# Substitutions in a minibinder against an HTH crp-type domain-containing protein

The target is an HTH crp-type domain-containing protein from Eubacteriales.

Target sequence: MDMSSLCRALPFLNELDKGRRQQFEDYFCSAPAWLMDSFRIVEMDKDVIFVKENAPADAIFFIGKGVIKAVDYRIYGIAFDFMRFEGLYAMGGMEVVMDLDTYKTTLQTVTPCTFVKIPRDKFAEWLRTDICALKQEAKAIGEYLLEQGRSSRAYLFLQGSDRLALLLMDMYQKYEKNGVLQISSTRQELSDSSGLCVKTVNRAVKKFEDDGWISRQGNKISIDMEQYEMIRGFISKIIEQGSVK

Starting binder sequence: SVEEDLKEVAQLLKGMFDNAMTQSPAMRKHIFEVIVLLFRILAQMEKKTKNIAAKQLKKQFTNGELNDLKQTALDLGDNKTADFIDAVKAVPN

Predicted complex (target, then binder):
Amino acid sequence: MDMSSLCRALPFLNELDKGRRQQFEDYFCSAPAWLMDSFRIVEMDKDVIFVKENAPADAIFFIGKGVIKAVDYRIYGIAFDFMRFEGLYAMGGMEVVMDLDTYKTTLQTVTPCTFVKIPRDKFAEWLRTDICALKQEAKAIGEYLLEQGRSSRAYLFLQGSDRLALLLMDMYQKYEKNGVLQISSTRQELSDSSGLCVKTVNRAVKKFEDDGWISRQGNKISIDMEQYEMIRGFISKIIEQGSVK
Amino acid sequence: SVEEDLKEVAQLLKGMFDNAMTQSPAMRKHIFEVIVLLFRILAQMEKKTKNIAAKQLKKQFTNGELNDLKQTALDLGDNKTADFIDAVKAVPN
């Protein structure tokens, strides 16, 4: 594959850091001219819904620049978090692999974004005729599933108050507003959701406040972005230690 | 080369299978369906490529594991992929 041809088709690659550019080059290493001729570069402002659940799945998108989020974090019952993927991901590619006529999630830009858009029929033909293309898609899907499996296994290693930390992290990801989560849940509701008895929840809340992970105002708990990052860092360390096994 | 790429694809699919075996039954079912749909794409490739894929898949999967994937293909109504899995099982060791 001629790397200058890919850069001519996708001029924004010259603006990317070397690592991100390499991901595009590796993913499209075998891309034939007819596929690259189908590429469209699409610029979108922030807060644009560009993939909508139950709409016809007629295009594949790759992020060149910017950040997106899923409005529904569940894909086949699994929460999806694009910020955890370090590789190139074909949005709409799972629908091609699954032979689904409609999108199964809703995706929205968080920042202004640059996308590569590919017609579904061209991407599907590429997967059927080019084993390097299928390898790259299988690799992306496998890495996604492995990361989700690590998160599930990490839950098995969490004990006591650590389970509450995981619940609070999940609530922040789902319900924060302007970088701050306000929790009005009762201690009994937190007990039910975490699987911890109320006494253990109370002890964990006090410990997290003492550690600076949360703020309390009576029974109400708040978590800002800095506090969330401390919790996430802790959980990530536990997951890393557990995944060594 | 095509053979090297198919070896890597087979290894990735086996990795997904092994991951699925560590998961809840609901998640395992989901991952098995993803694996079968990737087998479906391999089953649609030209005959020479498909034969190489079957050889590489035979190296990675036991017959018992292939039977589990075949059942998933049948549950999805995908008889062509089930037939391809039978072809994988038939590859000599």

All structures and changes in binding described here are computed predictions, and none has been checked by experiment.

## Along the binder's first two helices

With the starting design as the reference, what does I41V do in binder helix 2?

Prediction: I41V lowers predicted affinity. Binder I41 rests against target V97 and L134, and valine is one carbon smaller, so it may fill that hydrophobic space less well. The variant cannot be placed reliably on the target, leaving its contacts unknown. I41 stays.

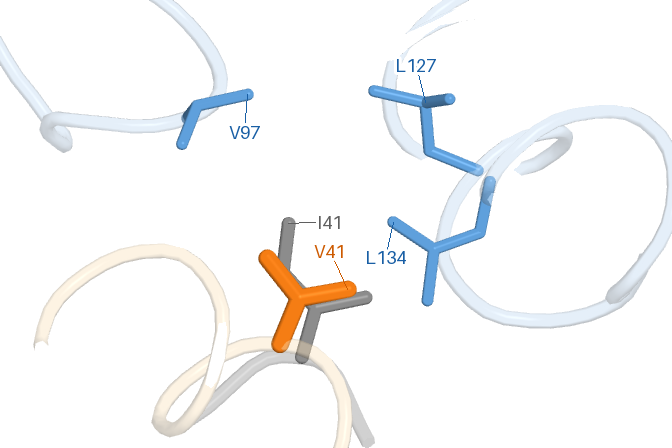
I41V beside target V97, L127 and L134, with the old side chain in gray, the new one in orange and target residues in blue. The close-ups each come from a single predicted structure, whose polar contacts are dashed; the text counts only contacts that most of the models share.

How does L6W, in binder helix 1, compare?

Prediction: L6W scores below the reference. The leucine touches target I131, and the much larger tryptophan may crowd that spot, although there is no dependable model of the new complex to show it. The substitution is dropped.

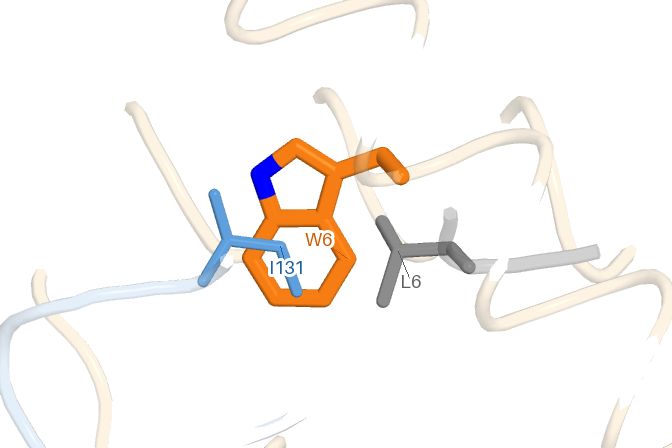
L6W next to target I131.

What happens with L38A in binder helix 2?

Prediction: With L38A, predicted affinity falls sharply. Binder L38 lies against target V97, and alanine removes most of the side chain that makes this contact. Lost hydrophobic packing is a plausible cause, but how the variant sits is uncertain. The reference is unchanged.

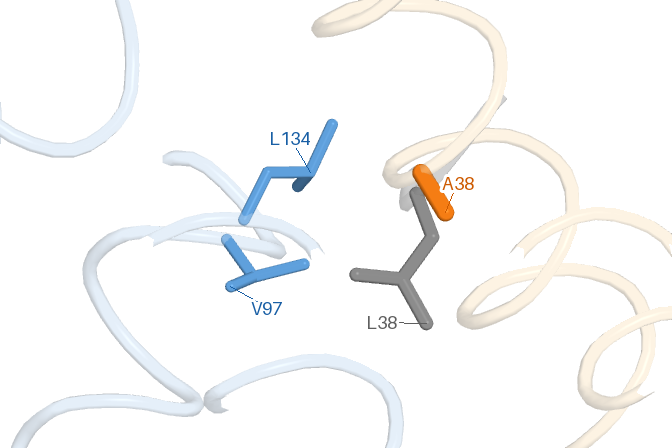
L38A with target V97 and L134.

What is the effect of N19F in binder helix 1?

Prediction: The N19F design is expected to be a weaker binder. The polar asparagine contacts target L146, which might seem a natural partner for phenylalanine. Yet no trustworthy arrangement emerges for the variant, so contacts cannot explain the result. N19 stays.

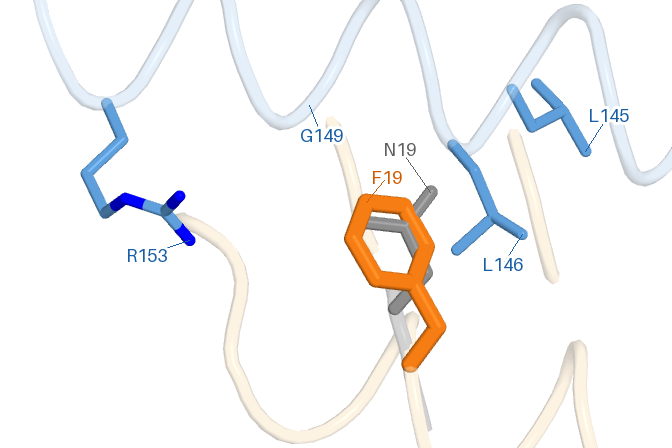
N19F near target L145, L146, G149 and R153.

How does the binder respond to L38F?

Prediction: L38F raises predicted affinity. Where leucine meets only target V97, phenylalanine also reaches L134, E137, A138 and I141, suggesting that the ring fills a largely hydrophobic pocket more completely. The binder also shifts: its T49 meets target I131, its V9 leaves that residue, and its M45 leaves target R128 and L134. This design becomes the reference.

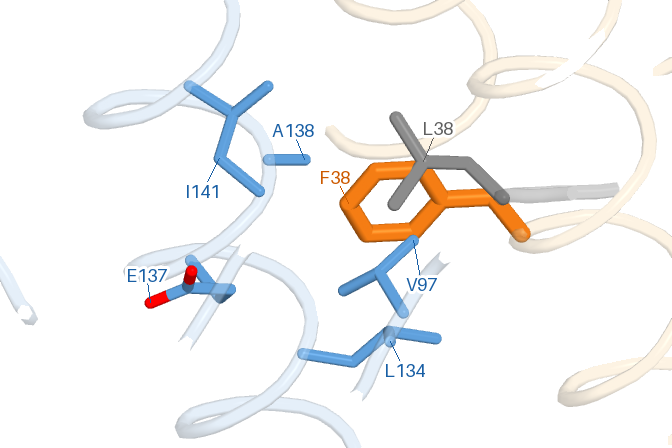
L38F among target V97, L134, E137, A138 and I141.

What does N19F do once binder F38 is present?

Prediction: N19F scores far below the reference. The ring keeps the contact with target L146 and adds L145 and G149, while the binder moves and its H30 meets target Y76. These added contacts do not explain the drop. Phenylalanine is disfavored here in both backgrounds, and N19 is kept.

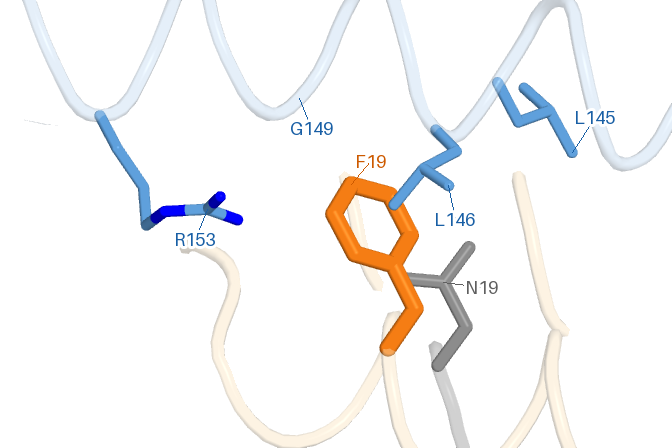
N19F in the F38 background, with target L145, L146, G149 and R153.

## Around target I131, A138 and D99

What follows from L6A in binder helix 1?

Prediction: Predicted affinity is higher with L6A. Alanine only grazes target I131, which leucine contacts fully, but binder V9 returns to I131 and binder M45 to target R128 and L134. A small side chain may let these other residues settle against the target, a reading that also fits L6W. The reference now carries L6A+L38F.

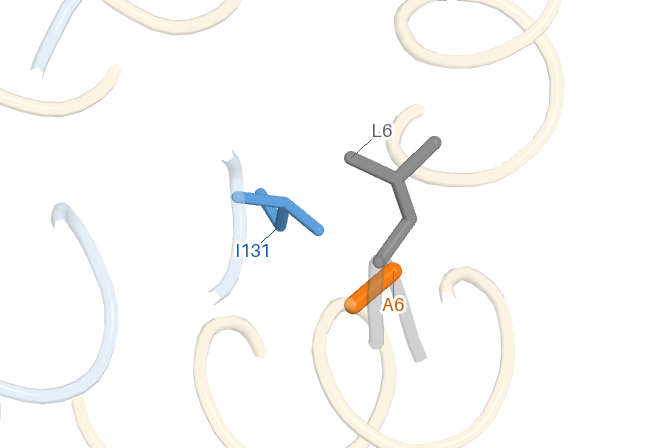
L6A beside target I131.

How does L12I, further along binder helix 1, fare?

Prediction: L12I leaves predicted affinity about the same. Leucine and isoleucine both lie against target A138 and K139, so moving the branch point of the side chain appears to matter little. The reference keeps L12.

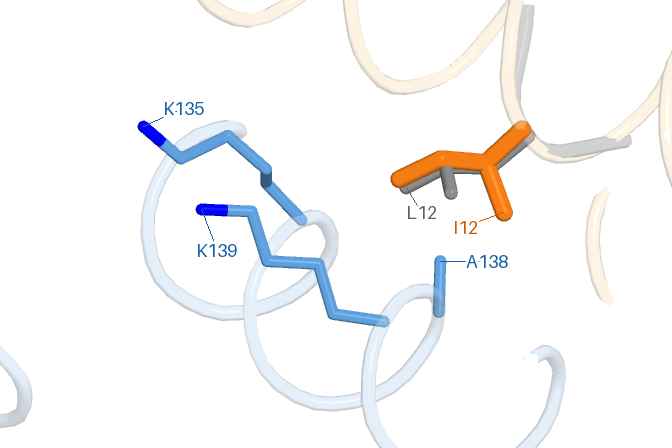
L12I with target K135, A138 and K139.

What about R40M in binder helix 2?

Prediction: Predicted affinity falls with R40M. Arginine forms a salt bridge with D99 in a target loop, whereas uncharged methionine leans on target V97, and binder F38 loses its own contact with V97. Either the missing polar interaction or the disturbed packing could be responsible. R40 is retained.

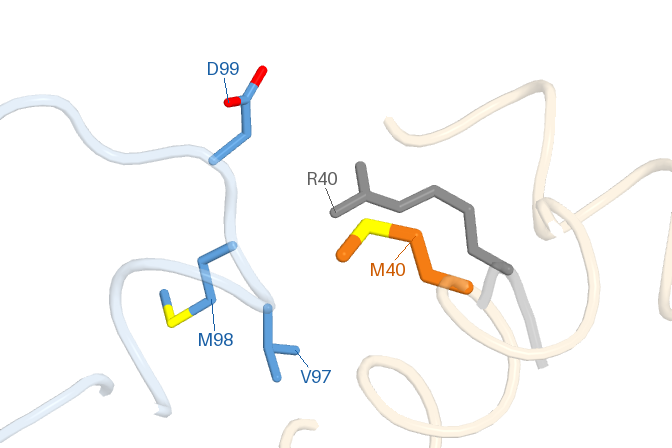
R40M near target V97, M98 and D99.

Where does L12N rank against the reference?

Prediction: L12N scores roughly level with it. Asparagine is polar, yet it touches target A138 and K139 just as leucine does. Together with L12I, this suggests that binder position 12 depends little on hydrophobic burial. L12 again remains.

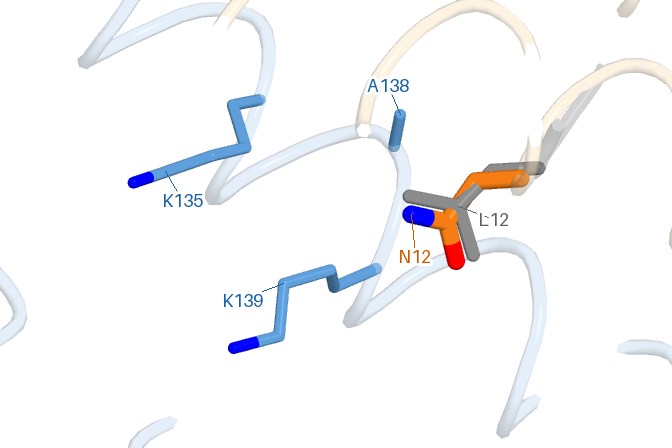
L12N with target K135, A138 and K139.

What does L42F do in binder helix 2?

Prediction: L42F is expected to give a weaker binder. Leucine contacts target L134, and phenylalanine extends to target I131 as well, while binder V9 loses its hold on I131. The ring may simply displace a useful contact, so L42 stays.

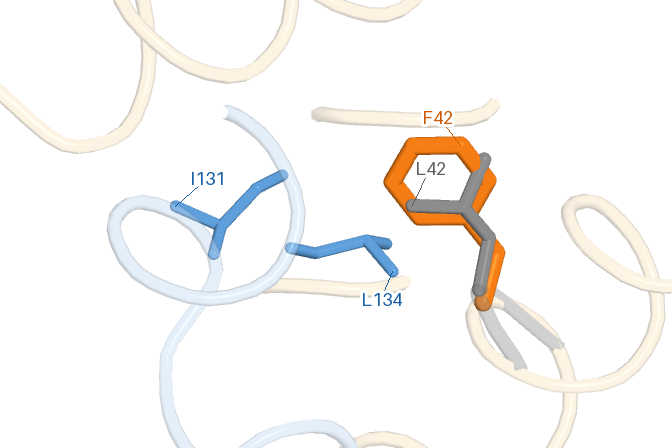
L42F beside target I131 and L134.

## Binder helix 2 and the surface around target V97 and M98

How does F38W compare with the reference?

Prediction: Predicted affinity is far lower with F38W. Tryptophan keeps phenylalanine's contacts with target V97, L134, E137 and A138 but misses I141, and the salt bridge from binder R40 to target D99 breaks. The larger ring system probably cannot sit in the pocket as phenylalanine does. F38 is kept.

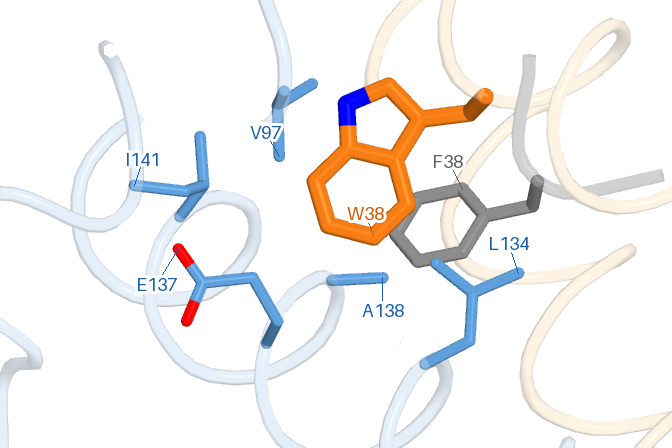
F38W among target V97, L134, E137, A138 and I141.

What is the effect of L37G, at the neighboring binder position?

Prediction: With L37G, predicted affinity rises. Leucine lies on target M98, whereas glycine only brushes target V97. Elsewhere, binder H30 picks up target M98 and binder V34 meets target M94, while binder R40 trades its salt bridge with target D99 for a hydrogen bond to the backbone of target V96. Glycine usually costs helix stability, but removing bulk here may let the helix fit the target more closely. The reference becomes L6A+L37G+L38F.

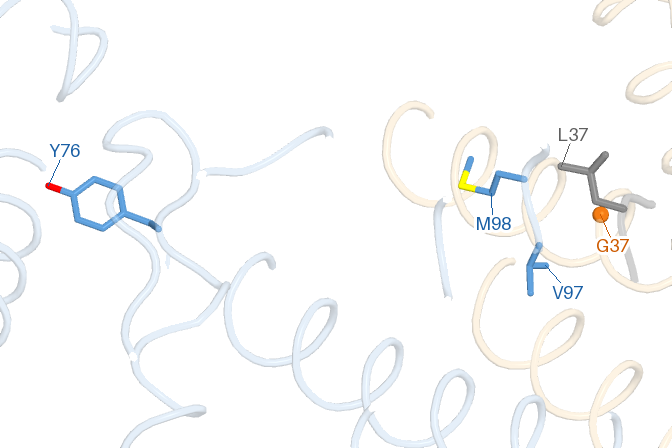
L37G with target Y76, V97 and M98.

What happens when F38R is made in this background?

Prediction: F38R scores below the reference. Arginine still touches target V97 and I141 and forms a salt bridge with E137, but gives up L134 and A138. Other contacts rearrange: binder V9 and H30 gain target L134 and Y76 respectively, binder M27 moves from target Q148 to I78, and binder N19 and I31 part from target L146 and L145. The charge pair apparently does not repay the loss of the ring in a mostly nonpolar site. F38 stays.

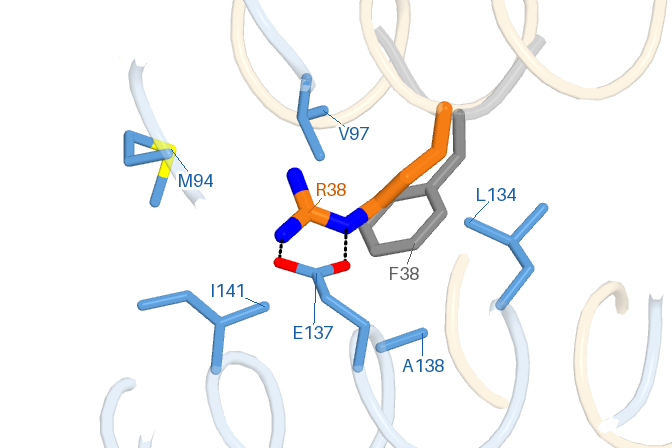
F38R among target M94, V97, L134, E137, A138 and I141.

How does H30F, earlier in binder helix 2, fare?

Prediction: Predicted affinity is essentially unchanged by H30F. Histidine touches target M98, while phenylalanine also reaches I75, Y76, M94 and L145. Binder N19 gains a hydrogen bond to the backbone of target L145, and binder M27 loses target Q148. The contacts leave it unclear why the broader packing brings no benefit. H30 is retained.

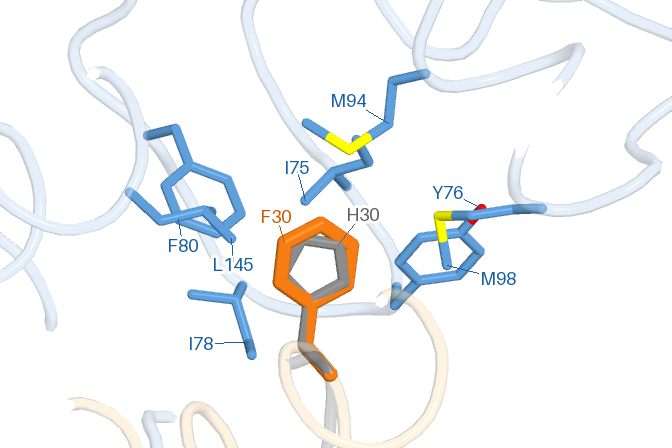
H30F, with the old binder laid onto the new pose, near target I75, Y76, I78, F80, M94, M98 and L145.

## The interface as a whole

The best design overall is L6A+L37G+L38F. It is expected to be a far stronger binder than the starting design, and its interface is modelled with confidence.

Final binder sequence: SVEEDAKEVAQLLKGMFDNAMTQSPAMRKHIFEVIVGFFRILAQMEKKTKNIAAKQLKKQFTNGELNDLKQTALDLGDNKTADFIDAVKAVPN

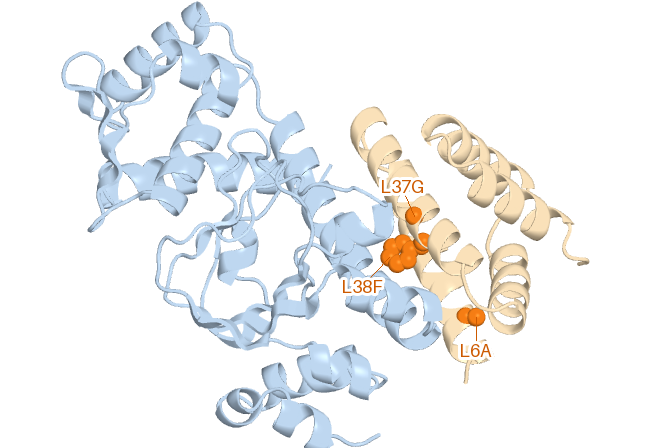
The whole final complex, with the target in pale blue, the binder in pale orange and the substitutions L6A+L37G+L38F as orange spheres.

The predictions favor a binder that covers the target's hydrophobic helical surface with side chains of well-matched size. At the center, phenylalanine at binder position 38 spans target V97, L134, E137, A138 and I141, supported by isoleucine at binder position 41 and leucine at 42. Small residues are favored at binder positions 6 and 37, probably because they let other side chains reach the target.

Polar residues complete the modelled interface. Arginine is preferred to methionine at binder position 40, where it ends up hydrogen bonded to the backbone of target V96 and V97, and asparagine is preferred to phenylalanine at 19. Binder D5 and E8 form salt bridges with target K135, though no design tests their contribution. Binder position 12 accepts leucine, isoleucine or asparagine, and position 30 accepts histidine or phenylalanine.

The predictions argue against alanine, tryptophan or arginine at binder position 38, a shorter side chain at 41, and the aromatic substitutions tried at 6, 19 and 42, even where a ring adds contacts of its own.